# Refining a minibinder against a UPF0234 protein

The target is CMJ08_01540, a UPF0234 family protein from Alphaproteobacteria, or possibly one domain of it.

Target sequence: MPTFDIVNKVDIEAFKNAIDAVNREILNRYDFKGSISKIHLEEDTYYLLAESDMKLNQIKDLLTKNLVRKNVDIKSISFEKIEKASGGNLRLPLILNQGINKENAQKIIKYLKDQKLKIQTSVQGEQLRVSGKKRDDLQITISKLKELEISIPLNFINFRD

Starting 65-residue binder: MSRRERIRQLRTDIRELKRDIRYARRQIAELAAEGKHPEDLELAIRALRGLQADLREAKRQLAAQ

In silico complex, binder last:
């Protein structure tokens, strides 16, 4: 029975390299001289740290361009809400959208059911498996998945008969 | 680094930046047509802005060689 997997695999090394590039640029830019601005990891969560909203937005600009330069899909990240940090500073949690969590898996499954496709879907850890009787049914499924509104990148791999 | 090596590196950087800008523009067009994820569109626009600034700087440095 033909199958393929729906995955969201983020190149973690490229992501870390993009963050390193941001921090190097901040250290070398005149407009950041004396600023506490940086991206740092604290207890498995990355944070943007800055003195102001303007500095946070500048860090966002640096981050997004460096993600593109390192071939990391911008949908691989999201920002939570700005938090107050010590000394009147601001911090902004940066979330890496690795894999397909329960919420996104349910969105994909519901979407595929609504399309009334001749396929079956199963959850397998952080990914989904799609199976169908015909390869044509899988191709239609992939085309529909490319139309799906979802805030993570999706890739389709591991095609088997 | 020799002047020739700097020029080759700058030309390589410019080529890569132009490719990355084309990718960012395509992403913006796709996200704008979808109209579904304004946060992703904002991030794509931020990326384009930063890449364009880098391209301008690389061209300025090449001209100064």

The site spans target residues K60 to F79, where lysines and arginine mix with nonpolar side chains, and a second stretch from K146 to S151. The binder faces it with two helices and their connecting loop. Nothing here was measured: all structures and outcomes are computed predictions. Each variant is built on and compared with the baseline, the best design so far, and substitutions are always in the binder.

Variant 1. L43E replaces a helix 2 leucine that rests against target T64, I74, I77 and F79. Predicted binding strength is far lower than for the baseline, and L43 stays. No reliable pose emerges, probably because burying a charge in this largely nonpolar patch is costly.

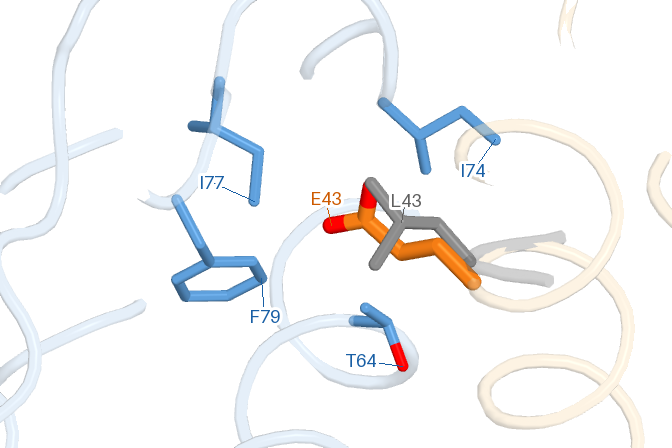
L43E on the baseline pose near target T64, I74, I77 and F79, with the old side chain gray, the new one orange and target residues blue. Only one of the repeated predictions is pictured each time, with dashes for its possible hydrogen bonds; a bond that most other predictions lack is treated as absent in the text.

Variant 2. E30I+D40S changes a helix 1 glutamate with no steady contact and a helix 2 aspartate lying against target K75. The model reports essentially unaltered binding, so neither is kept. S40 only grazes target I74 and K75, and target R69 trades its salt bridge from binder D54 to D20. The aspartate at 40 appears dispensable.

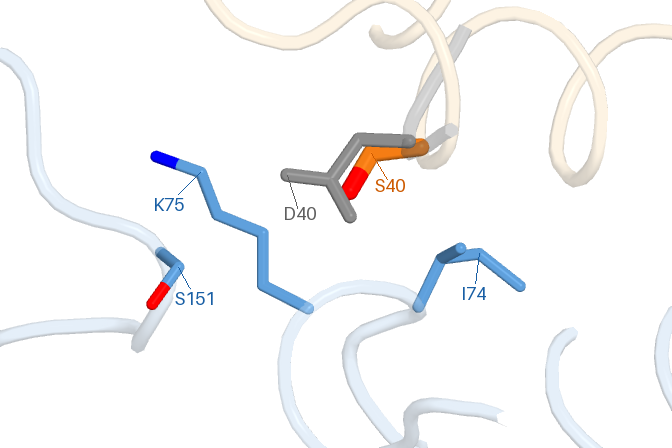
D40S beside target I74, K75 and S151.

Variant 3. H37M+A47H+L51D alters a loop histidine touching target E149 and S151, and two helix 2 residues. A47 packs against target T64 and hydrogen bonds to it through its backbone, while L51 meets target K65, V68 and R69. Swap these in and the binder is predicted to end up far weaker, with no dependable pose, so all are discarded. Crowding at 47 or lost nonpolar contact at 51 could be responsible.

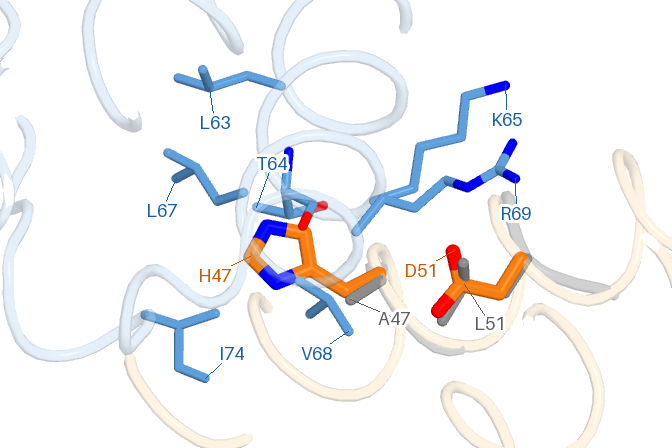
A47H and L51D on the baseline pose, near target T64, K65, V68 and R69.

Variant 4. A44L enlarges a helix 2 alanine that just reaches target I74. The model expects binding to rise, and this becomes the baseline. Leucine packs against I74, probably filling a nonpolar gap. Binder D20 gains a salt bridge to target R69 and binder Y23 meets target N71, while binder L43 and R46 lose some contacts.

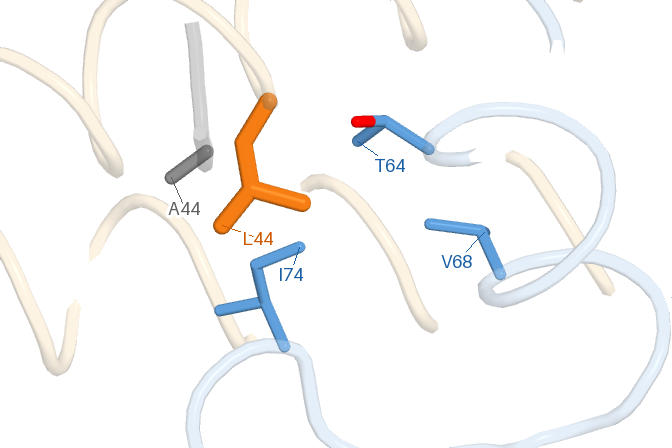
A44L among target T64, V68 and I74.

Variant 5. Y23W+R46K changes a helix 1 tyrosine that touches target V68 and hydrogen bonds to N71, and a helix 2 arginine salt-bridged to target D61. Computed binding strength seems level with the baseline, which stands. W23 adds target V72 but loses the hydrogen bond, and K46 scarcely reaches D61, so gains and losses may cancel.

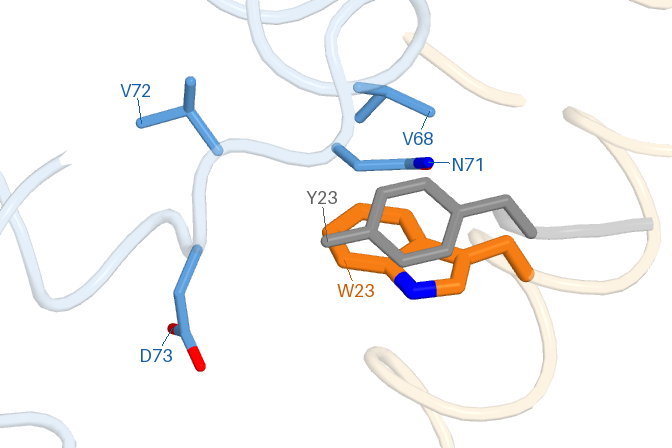
Y23W beside target V68, N71, V72 and D73.

Variant 6. L44K replaces the leucine lying against target I74. The model reports severely impaired binding, and L44 stays. No pose is trustworthy. With leucine favored over alanine and lysine disfavored, this position seems to need nonpolar bulk rather than length alone.

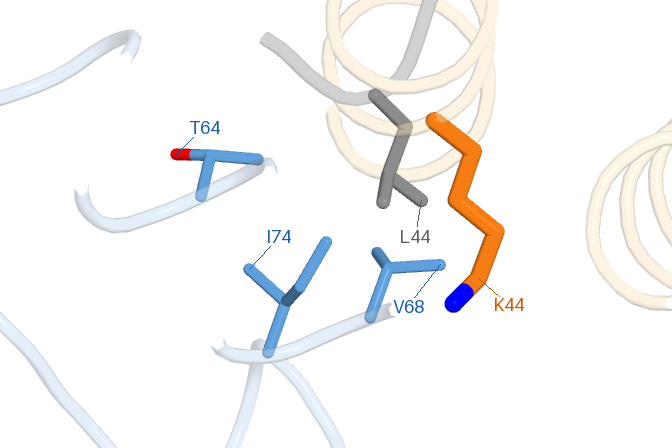
L44K among target T64, V68 and I74.

Variant 7. D20V+Y23W+Q27R alters helix 1, where D20 pairs with target R69, Y23 contacts target V68 and N71, and Q27 brushes target V68 and V72 to I74. With these swapped in, the binder is predicted to bind much like the baseline, and none is kept. In a shifted pose, V20 meets V68 and R69, W23 meets V68, and R27 sits near target K75. New packing may offset lost salt bridges and that pairing of like charges.

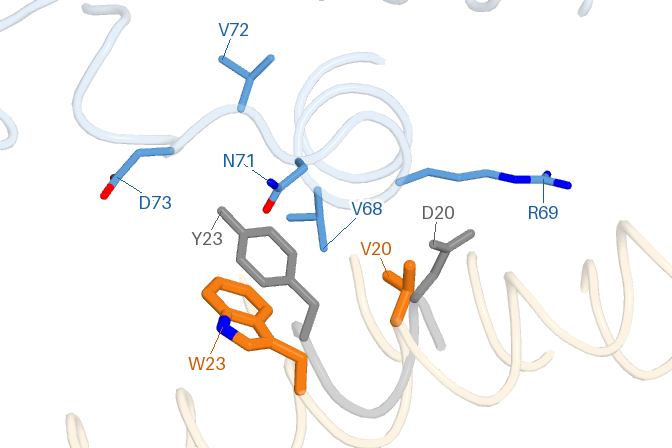
D20V and Y23W near target V68, R69 and N71.

Variant 8. E34Q neutralizes a helix 1 glutamate salt-bridged to target K75. The model expects binding to hold, and the baseline is unchanged. Q34 makes no steady contact, which suggests the bridge adds little, as is common for charge pairs exposed to water.

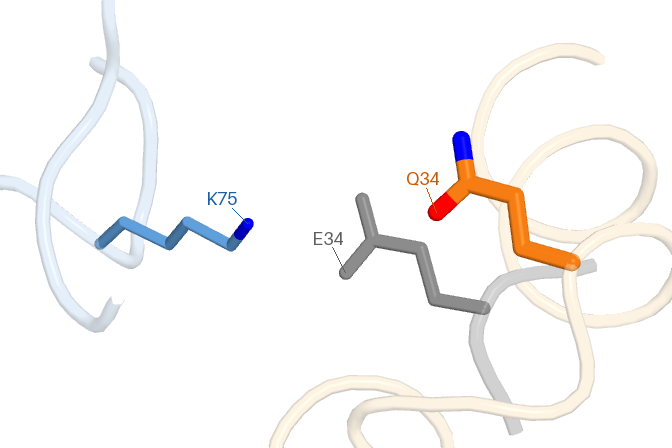
E34Q beside target K75.

Variant 9. D54W replaces a helix 2 aspartate salt-bridged to target K65. Predicted binding strength is far below the baseline, so D54 stays. The binder cannot be placed reliably. Losing an acid near target K65 and R69, adding a bulky ring, or both may explain this.

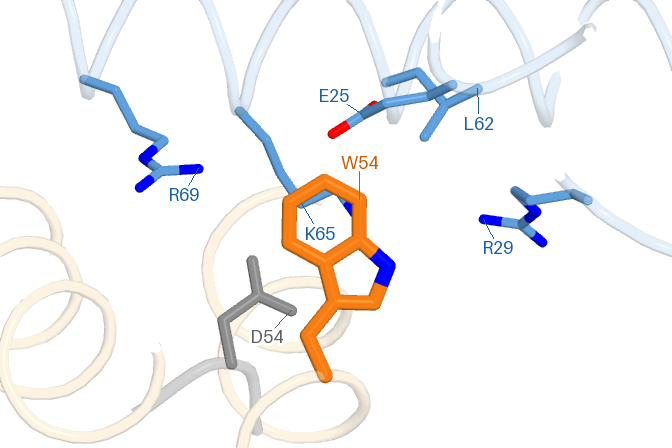
D54W near target E25, R29, L62, K65 and R69.

Variant 10. Q27F+R46Q changes the glutamine that skims target V68 and V72 to I74, and the arginine paired with target D61. The model reports greatly impaired binding with no dependable pose, and both are dropped. Earlier variants tolerate R27 and K46, so a rigid ring at 27 or the lost positive charge at 46 could be the cause.

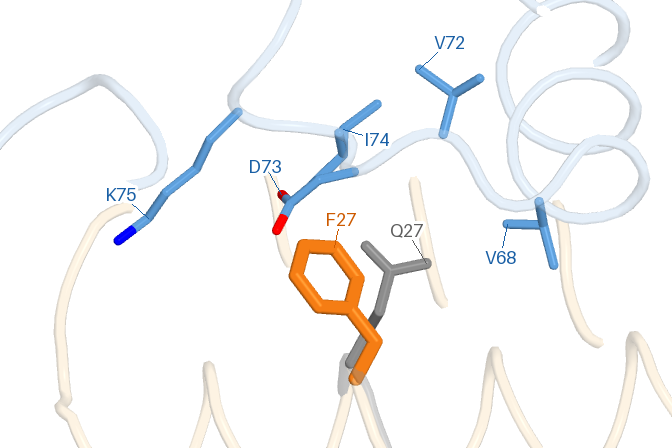
Q27F on the baseline pose, near target V68, V72, D73 and I74.

Variant 11. H37F replaces the loop histidine, now only brushing target K75 and I150. Swap it in and the binder is predicted to end up stronger, making this the baseline. F37 packs against target K75, I150 and S151, and binder D40 reaches target I74. The less polar ring probably suits the isoleucine and the lysine's carbon chain.

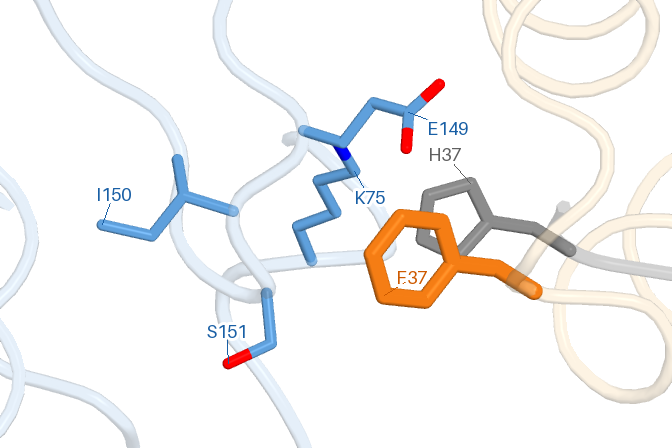
H37F beside target K75, E149, I150 and S151.

Variant 12. F37H+R49P+L51A reverses that substitution and changes two helix 2 residues: R49, with no steady contact, and L51, against target K65 and R69. The model expects binding to fall sharply, and none is kept. No reliable pose remains. Since earlier designs dock with H37, likelier causes of that loss are proline disrupting the helix or alanine removing packing.

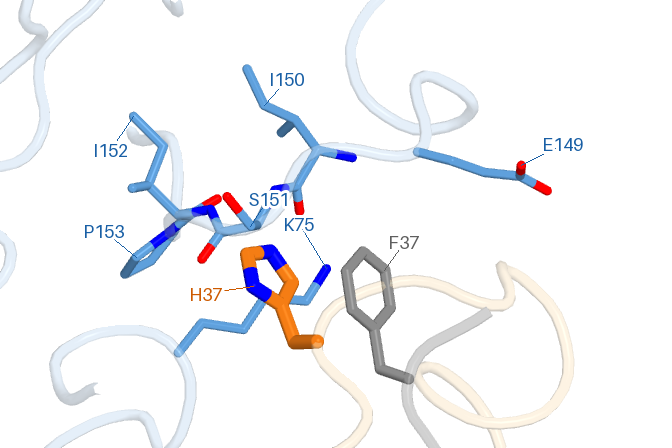
F37H on the baseline pose, near target K75, I150 and S151.

Variant 13. L31F+F37N changes a helix 1 leucine grazing target I74 and K75, and the ring resting on target K75, I150 and S151. Modelled binding strength is lower than for the baseline, which stands. F31 meets K75, but N37 has no steady contact, and binder E34 and L43 each lose an interaction. Losing the ring at 37 plausibly outweighs any gain at 31.

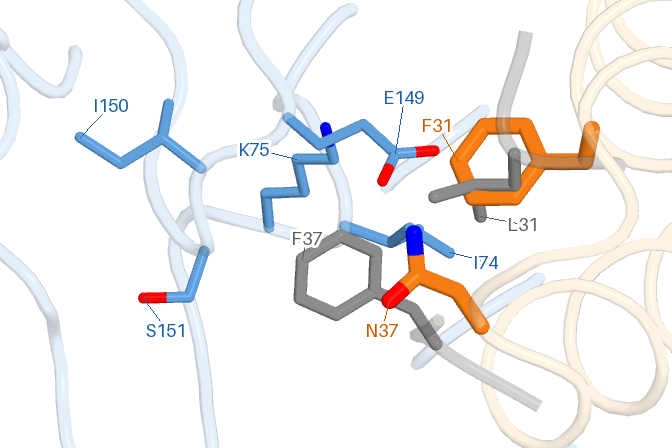
F37N and L31F near target I74, K75, I150 and S151.

Variant 14. E34Q+K36G+D40Y replaces the glutamate paired with target K75, a loop lysine against target E149, and the aspartate against target I74. The model reports improved binding, and all three enter the baseline. Q34 hydrogen bonds to K75, G36 hardly reaches E149, and Y40 packs against I74 and K75 while hydrogen bonding to the target I77 backbone. E34Q alone makes little difference, which points toward 36, 40 or the combination.

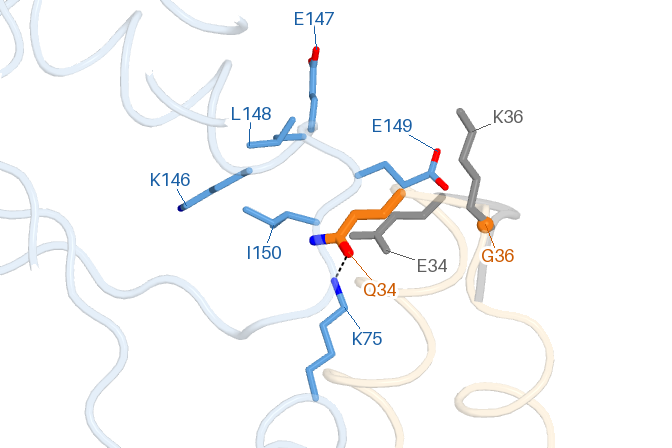
E34Q and K36G near target K75 and K146 to I150.

Variant 15. Q27R+G36Y+L51Q changes a glutamine now touching target D73 and hydrogen bonding to the I74 backbone, the glycine near target E149, and the leucine against target K65 and R69. With these in place, the binder is predicted to be far weaker, so all are discarded. It docks differently: R27 meets target V68, Y36 has no steady partner, and Q51 only skims K65. Lost packing at 51 or the lost hydrogen bond may contribute.

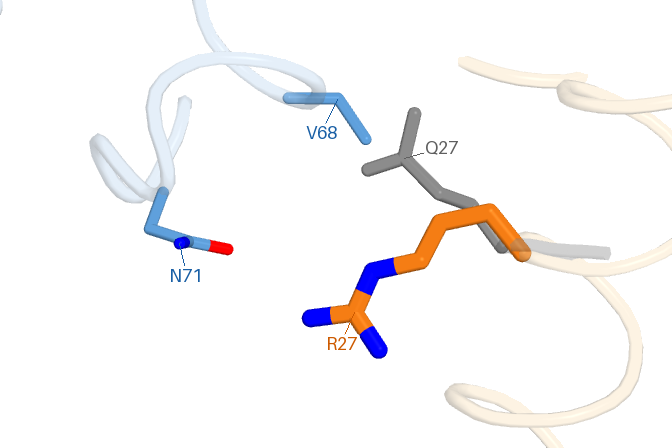
Q27R near target V68 and N71, with the baseline binder laid onto the variant's pose.

Variant 16. L17V+Y40M changes a helix 1 leucine that just reaches target R69, and the tyrosine contacting target I74, K75 and the I77 backbone. The model expects binding to rise, and both are kept. V17 has no steady contact, while M40 retains the packing without the hydrogen bond. Binder L43 regains target I74, and target R69 pairs with binder D54 instead of D20. Flexible methionine may let helix 2 settle better, though neither substitution is tested alone.

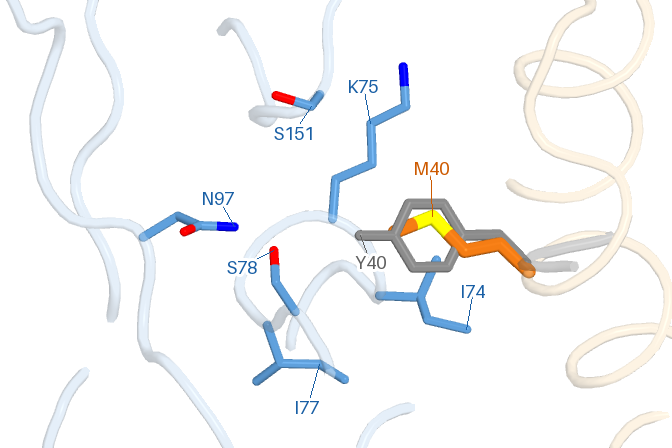
Y40M beside target I74, K75 and I77.

The best design overall carries L17V+E34Q+K36G+H37F+D40M+A44L and is predicted to bind far better than the start.

Final sequence: MSRRERIRQLRTDIREVKRDIRYARRQIAELAAQGGFPEMLELLIRALRGLQADLREAKRQLAAQ

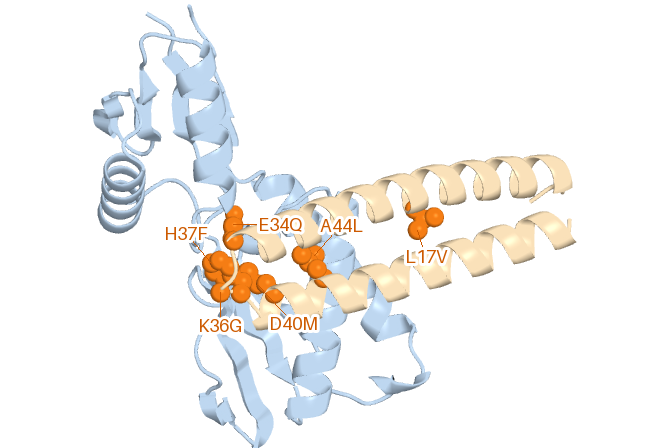
The final complex, with the target pale blue, the binder pale orange and side chains that differ from the start as orange spheres.

The predictions favor a nonpolar center, with binder leucines 43 and 44 against target T64 and I74, and phenylalanine at 37 against target K75, I150 and S151. Methionine at 40, alanine at 47 and leucine at 51 also appear suitable, though that evidence comes from combined substitutions. Around this center, they favor binder D54 facing target K65 and R69, and probably a positive residue at 46 facing target D61. Binder positions 20, 23 and 34 seem more forgiving. The predictions argue against glutamate at 43, lysine at 44 and tryptophan at 54 and, less certainly, against rings at 27 or 47, small or polar residues at 51, and proline within helix 2.